Mutating a nanobody against a Rhodococcus ruber DUF7352 protein

The target is a DUF7352 domain-containing protein from Rhodococcus ruber, or possibly one domain of it: MTRRVLRCTIAIDDYNTVTLPDDAKIVHTAPCRIQPNERIDIWYETSSPTQRLWTRIHVEGTGHPIAESTTHIGTVVCPNGLVWHLYLDNDPEESR

The starting binder is a nanobody: EVQLVESGGGLVQAGGSLRLSCVASGITFDDYFMAWYRQPPGNERDWVATILGGDTNYADSVKGRFTVSRDNAKNTLYLQMNSLEPEDTATYYCWDNGYDIWGQGTLVTVSS

Predicted structure:
């Protein structure tokens, strides 16, 4: 199957549930191109883009507690100067 | 394999209305983040409207006149343009966030 990089976008918010392919590998994060102080872009590699699972992504400020059983996927500095650390729940790795 | 095709552009008098369509092919129906941009003659491409899930956002210059919507069954993004002004004259482009691709554009000309 053809491997490609796709993008999804999340809000900078306590509740971030997205669908990702079960083979997704996060390769980059950055402030959203359109709303860079309110949203974050996430790039992932996949060869199976239609087989998706619900996934939670945590957005944490510096110094905030980090939930157990999560993996860091990126840190972004937004144009307003705020810094957000992104953590992926380990469920996508379990569903492979 | 993944393609966006805009249609619905044309010549319209100021004050008139048009509805643009963007049909996506090769994309699964659940791509939730799309946008409309426009390129006025001799100018750069400008953002017009965004749909992300159920959320819509608009450039100040089109608020209250333009409405973006999506028909998931038809895999089609729409832009309803009302109260058109000559300044709305541009080639309008559909954009998909997930694949980061553009359509070929559809020309809208608003005459006074």
């Amino acid at each position: 199957m053809t491997r490609r990089v796709l993008r999804c976008t999340i809000a900078i918010d306590d509740y971030n549930t997205v669908t990702l392919p079960d083979d997704a590998k996060i390769v980059h994060t950055a402030p959203c191109r359109i709303q860079p102080n309110e949203r974050i872009d996430i790039w992932y590699e996949t060869s199976s883009p239609t087989q998706r699972l619900w996934t939670r992504i945590h957005v944490e400020g510096t110094g905030h507690p980090i939930a157990e059983s999560t993996t860091h996927i990126g840190t972004v500095v937004c144009p307003n100067g705020l810094v957000w650390h992104l953590y992926l729940d380990n469920d996508p790795e379990e569903s492979r | 394999e993944v393609q966006l095709v805009e249609s619905g552009g044309g010549l319209v008098q100021a004050g008139g209305s048009l509805r643009l369509s963007c049909v996506a092919s090769g994309i699964t129906f659940d791509d939730y983040f799309m946008a409309w941009y426009r390129q006025p003659p001799g100018n750069e491409r400008d953002w017009v409207a965004t749909i992300l899930g159920g959320d819509t956002n608009y450039a100040d210059s089109v608020k209250g006149r333009f409405t973006v919507s999506r028909d998931n069954a038809k895999n089609t993004l729409y832009l309803q343009m009302n109260s058109l002004e000559p300044e709305d004259t541009a080639t309008y482009y559909c954009w998909d966030n997930g694949y980061d691709i553009w359509g070929q554009g559809t020309l809208v000309t608003v005459s006074s």

The site combines target strands carrying Leu6, Arg7, Thr9 and Arg39 with a loop carrying Cys32, Arg33, Ile34 and Gln35. The nanobody's CDR3 runs alongside Leu6 and Arg7, CDR1 rests against Thr9 and the loop, and CDR2 reaches Arg39. Numbering is sequential along each chain and follows no antibody scheme.

All structures and outcomes here are computed, not measured, with each effect judged by comparing predicted interfaces. Every step mutates the incumbent, the best design so far.

Step 1. D100R is predicted to impair binding. In CDR3, Asp100 forms salt bridges with the target's Arg7 and Arg33, while the mutant has no reliable docked position. Putting a positive charge beside these arginines probably turns attraction into repulsion.

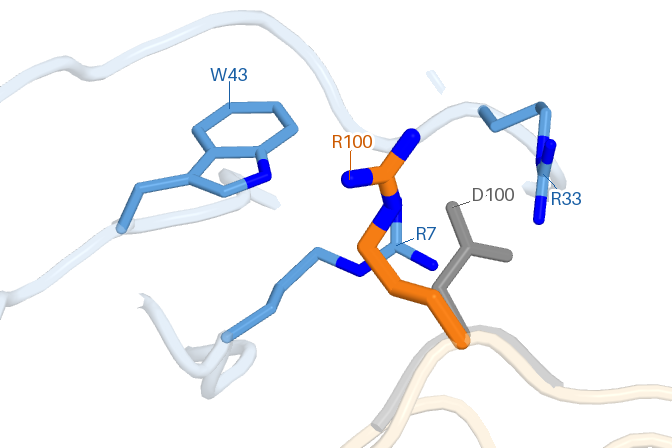
D100R overlaid on the earlier pose near target Arg7, Arg33 and Trp43, with the old side chain gray, the new one orange and target residues blue. These views use one predicted model apiece and draw its polar contacts as dashes; the text follows the consensus of the predictions, so the two can differ.

Step 2. With D30Q+D100W, the nanobody is predicted to bind far more weakly, and its placement becomes uncertain. Asp30 in CDR1 only grazes the target's Arg52, whereas tryptophan at 100 cannot replace the salt bridges to Arg7 and Arg33. That loss is the likelier cause, though the mutations are not separated.

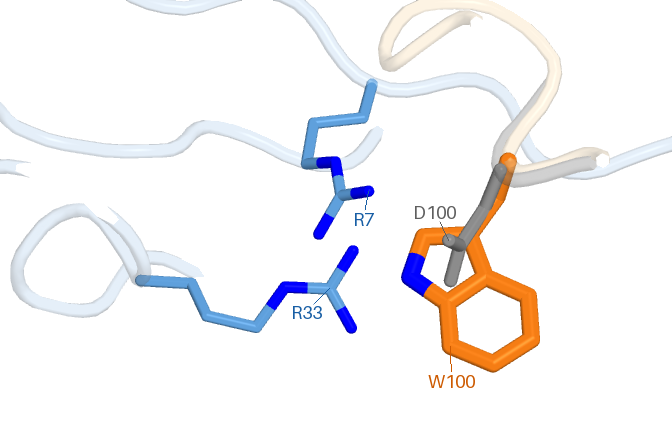
D100W overlaid on the earlier pose, beside target Arg7 and Arg33.

Step 3. Y99V is predicted to impair binding severely. The CDR3 tyrosine lies against the target's Leu6, and no convincing complex emerges with valine. A short, branched side chain may not cover the surface that the ring does.

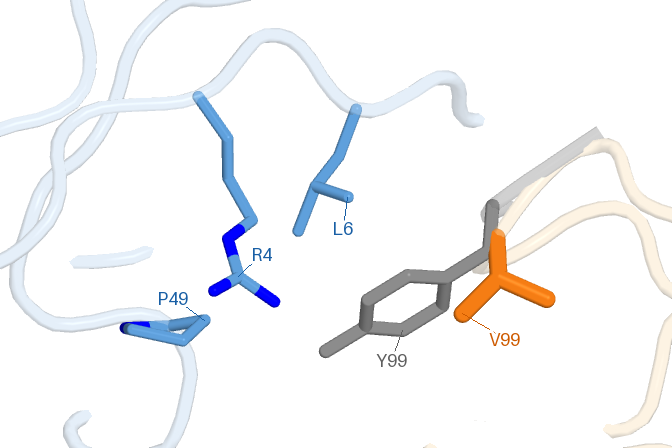
Y99V superimposed on the earlier pose, with target Arg4, Leu6 and Pro49.

Step 4. N57Q is predicted to bind much more weakly. Asn57 in CDR2 merely brushes the target's Gln35, yet one extra methylene leaves the model unable to settle on a pose. So light a contact does not explain the loss.

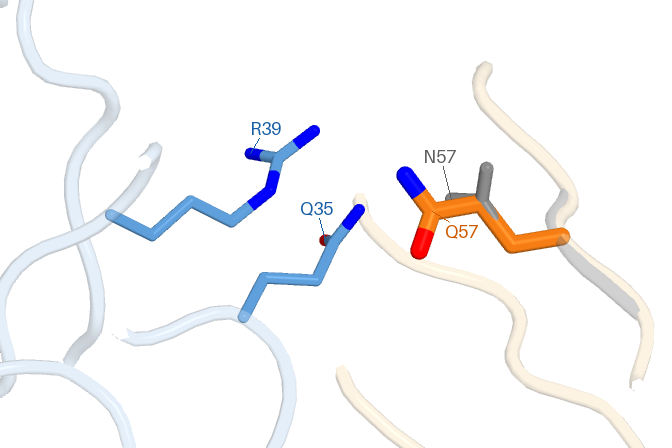
N57Q placed on the earlier pose, near target Gln35 and Arg39.

Step 5. N97K is predicted to impair binding sharply, with no dependable pose. Asn97 in CDR3 hydrogen-bonds to the target's Arg7 and Thr9. Lysine is probably too long to reproduce that arrangement, and it brings positive charge toward Arg7.

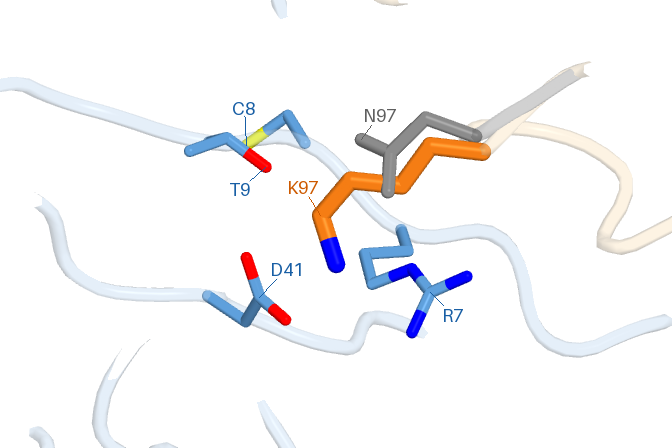
N97K overlaid on the earlier pose, with target Arg7, Cys8, Thr9 and Asp41.

Step 6. G98N is predicted to improve binding and becomes the incumbent. Glycine in CDR3 offers only a main-chain hydrogen bond with the target's Arg7. Asparagine keeps it, bonds further to the Arg7 backbone, reaches Tyr44 and Arg52, and sits against Leu6. A small polar side chain seems to reinforce the backbone pairing. Elsewhere, the nanobody's Asn57 settles against Gln35.

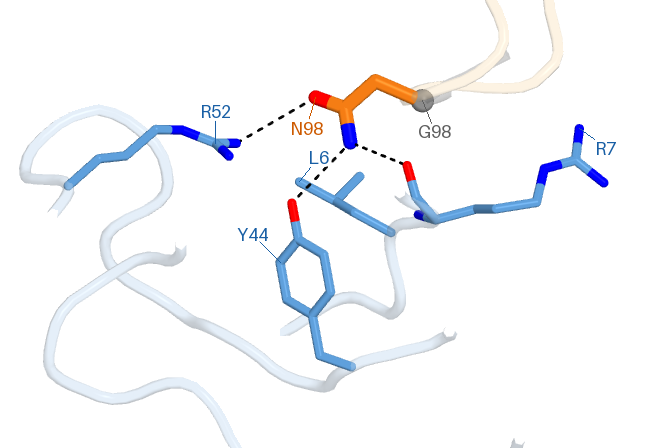
G98N with target Leu6, Arg7, Tyr44 and Arg52.

Step 7. The T50L variant is predicted to bind more tightly and takes over as incumbent. Threonine in CDR2 touches the target's Ile34, and leucine extends that contact to Gln35. A larger nonpolar group plausibly suits the isoleucine better. The nanobody's Asp55 also forms a salt bridge with Arg39 in this model, while Asn57 no longer rests against Gln35.

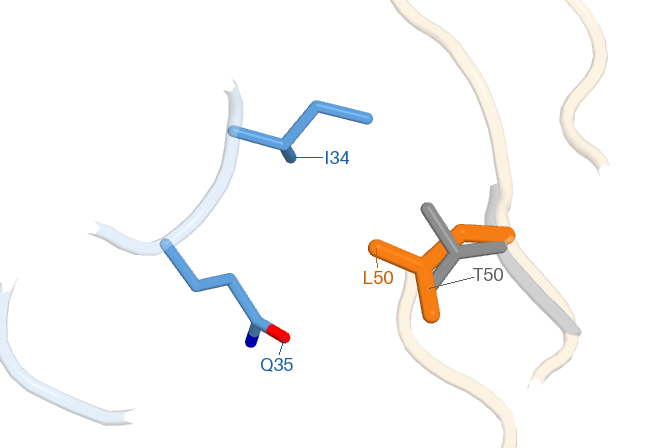
T50L beside target Ile34 and Gln35.

Step 8. N98H is predicted to impair binding. Histidine preserves the main-chain pairing with the target's Arg7 and the contacts with Leu6 and Tyr44. It even adds a hydrogen bond to Arg52, and the nanobody's Tyr37 meets Ile34. What it lacks is asparagine's extra bond to the Arg7 backbone, which may matter more than those gains.

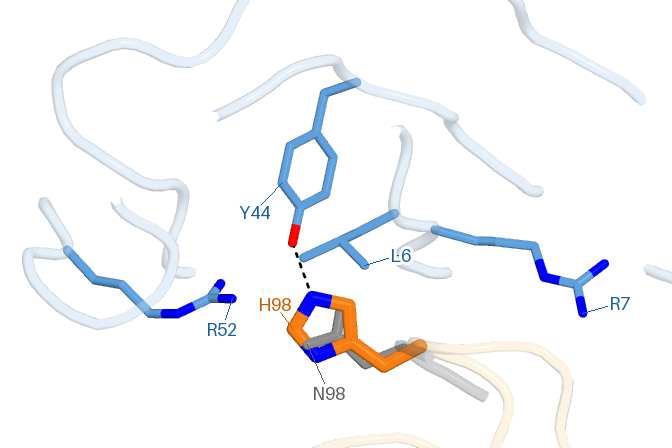
N98H with target Leu6, Arg7, Tyr44 and Arg52.

Step 9. For N57W, the prediction is much weaker binding. Asn57 now hydrogen-bonds to the target's Gln35, and the tryptophan variant cannot be placed with confidence. Together with step 4, this suggests that the position tolerates little beyond asparagine's size.

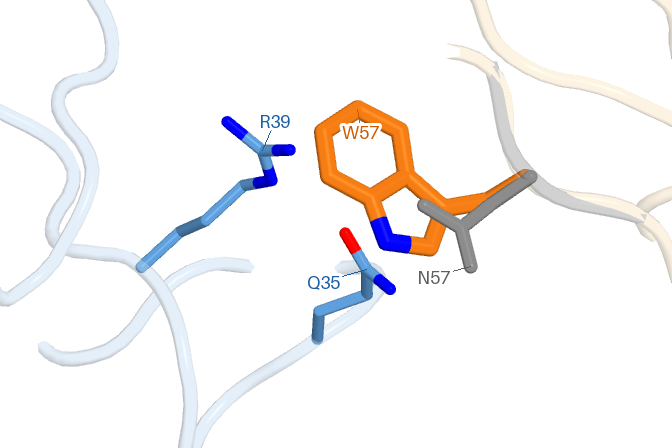
N57W overlaid on the earlier pose, near target Gln35 and Arg39.

Step 10. A35R is predicted to impair binding heavily, leaving the pose unresolved. Ala35 in CDR1 makes only glancing contact with the target's Ile34. A long, charged side chain would probably crowd that nonpolar residue and approach the like charge of Arg33.

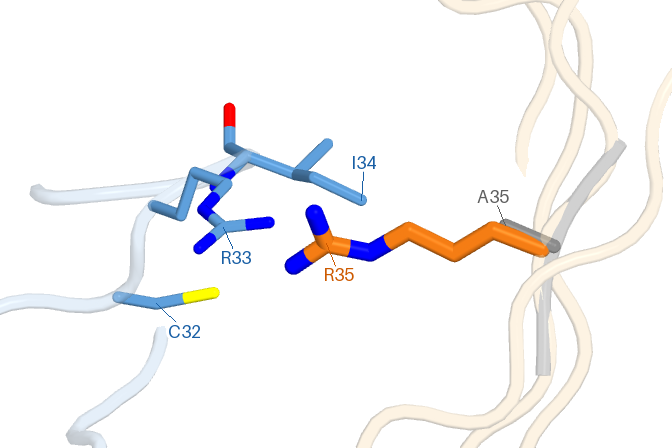
A35R superimposed on the earlier pose, with target Cys32, Arg33 and Ile34.

Step 11. N97D+D100E is predicted to bind far more weakly and yields no trustworthy pose. Acids might seem well suited to the target's Arg7 and Arg33. But position 97 loses the amide that can donate hydrogen bonds near Arg7 and Thr9, and the carboxylate at 100 moves outward. Either change could be responsible.

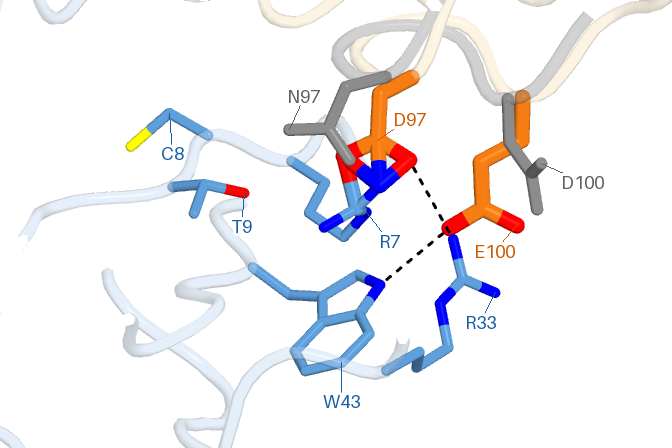
N97D+D100E with target Arg7, Cys8, Thr9, Arg33 and Trp43.

Step 12. Y99L is predicted to impair binding greatly. Leucine is larger than the valine of step 3, yet again no credible complex forms. The contact with the target's Leu6 appears to need a broad aromatic surface, beyond simple hydrophobicity.

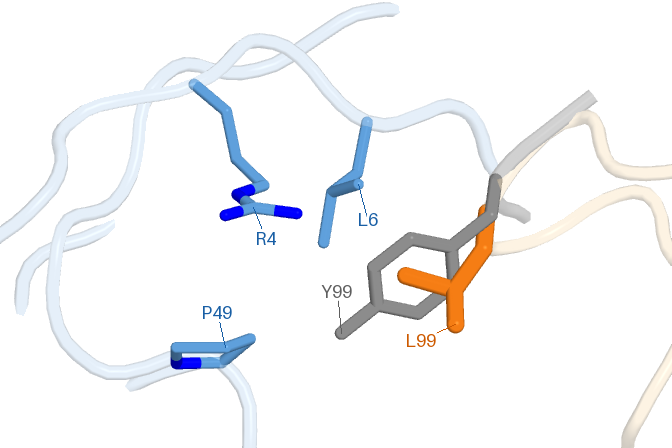
Y99L placed on the earlier pose, near target Arg4, Leu6 and Pro49.

Step 13. D30G+N97D is predicted to bind much more weakly. Position 30 has no consistent target contact before or after. Asp97 gains salt bridges with the target's Arg7 and Arg33, but loses the hydrogen bond to Thr9 and sits near the like-charged Asp41. The nanobody's Asp100 loses Arg33 and Asp55 loses Arg39, while CDR1 picks up Val18, Thr19 and Arg39. The acid at 97 may be competing with Asp100, although an effect of glycine on CDR1 cannot be excluded.

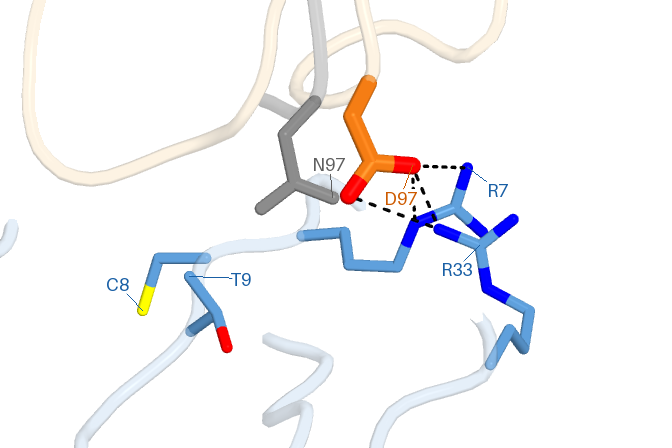
N97D with target Arg7, Cys8, Thr9 and Arg33.

Step 14. F33R+L50F is predicted to impair binding drastically, and the docking becomes unreliable. Phe33 in CDR1 lies against the target's Thr9 and Ile34, and Leu50 against Ile34 and Gln35. Charge at one position and bulk at the other could each disrupt the packing around Ile34.

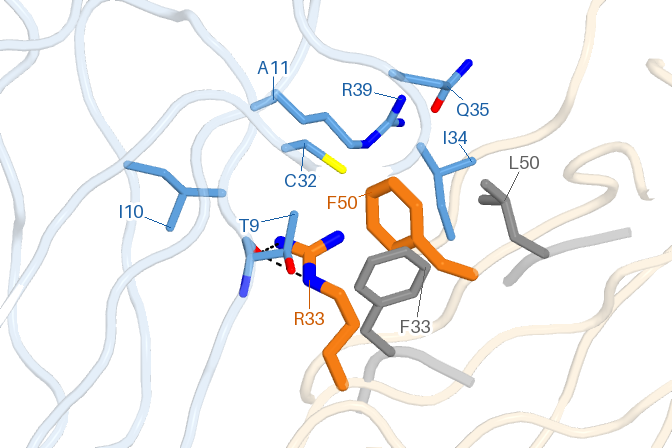
F33R+L50F with target Thr9, Ile10, Ala11, Cys32, Ile34, Gln35 and Arg39.

Step 15. L52F+Y99W is predicted to improve binding, making it the new incumbent. In CDR2, Leu52 touches only the target's Arg39, while phenylalanine also spreads over Thr9, Ile10 and Ala11. Trp99 keeps Leu6 and adds Arg4. The nanobody's Asn57 gains a hydrogen bond to Arg39, though Asp55 loses its salt bridge, Leu50 leaves Gln35 and Asn98 leaves Leu6. Broader coverage of the strands may explain the gain, but neither mutation can be credited alone.

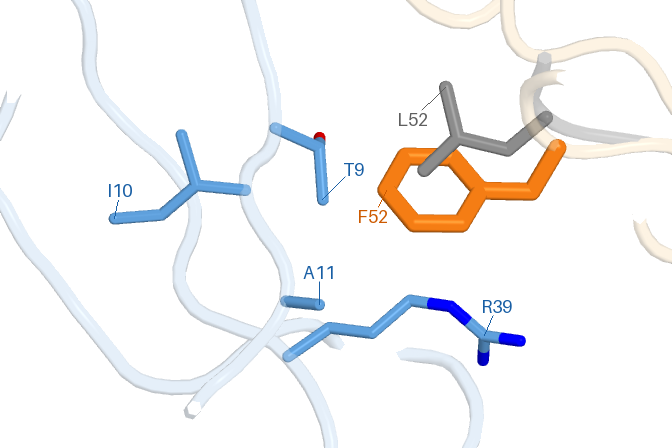
L52F against target Thr9, Ile10, Ala11 and Arg39.

Step 16. With L50Y+N57E, predicted binding is far weaker and no firm pose remains. Leu50 contacts the target's Ile34 and Arg39, and Asn57 hydrogen-bonds to Arg39. Glutamate could in principle pair with that arginine, but both replacements are larger and either may fit poorly.

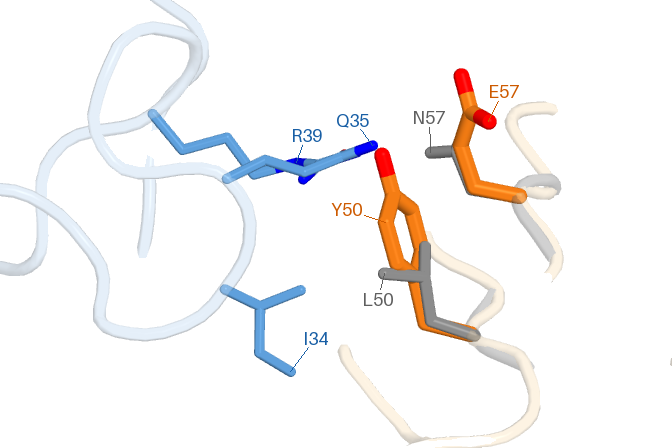
L50Y+N57E overlaid on the earlier pose, with target Ile34, Gln35 and Arg39.

Step 17. F52Q is predicted to leave binding essentially unchanged, so the incumbent keeps Phe52. Glutamine trades the ring's packing for hydrogen bonds to the target's Arg39 and the Thr9 backbone. The nanobody's Leu50 regains Gln35, and Trp95 meets Arg7. Polar contacts apparently can stand in for the ring here.

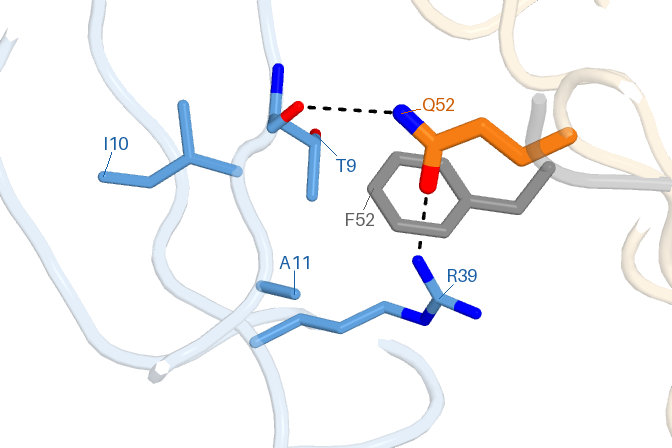
F52Q with target Thr9, Ile10, Ala11 and Arg39.

The best design is the one from step 15, carrying T50L+L52F+G98N+Y99W. It is predicted to bind far more tightly than the start, with moderate confidence in the modelled interface.

Its sequence is: EVQLVESGGGLVQAGGSLRLSCVASGITFDDYFMAWYRQPPGNERDWVALIFGGDTNYADSVKGRFTVSRDNAKNTLYLQMNSLEPEDTATYYCWDNNWDIWGQGTLVTVSS

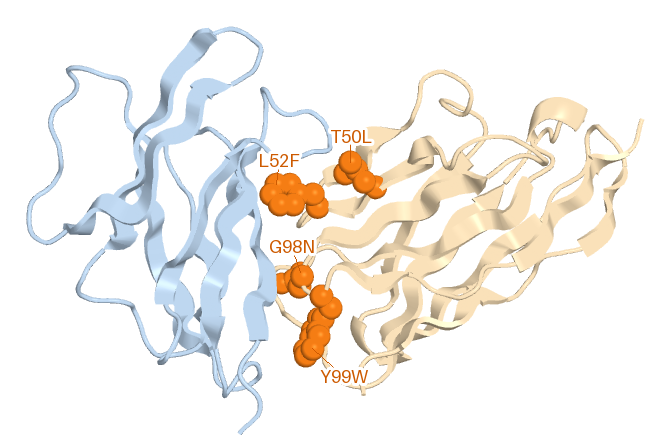
The final complex, with the target pale blue, the nanobody pale orange and side chains that differ from the start as orange spheres.

The predictions favor a CDR3 closely matched to the strand around the target's Arg7. That means asparagine at 97 to bond with Arg7 and Thr9, asparagine at 98 to grip the Arg7 backbone, an aromatic ring at 99 over Leu6, and aspartate at 100 facing Arg7 and Arg33. Around the target's Ile34, they favor a nonpolar cluster of the nanobody's Phe33, Tyr37, Trp47, Leu50 and Trp95, of which only Leu50 was tested singly. Near the target's Arg39, they favor asparagine at 57 and accept either phenylalanine or glutamine at 52.

The changes to avoid are positive charge at nanobody positions 35, 97 or 100, aliphatic side chains at 99, histidine at 98 and anything longer at 57. Aspartate at 97, arginine at 33 and aromatic rings at 50 also look unfavorable, though they appear only in paired mutations.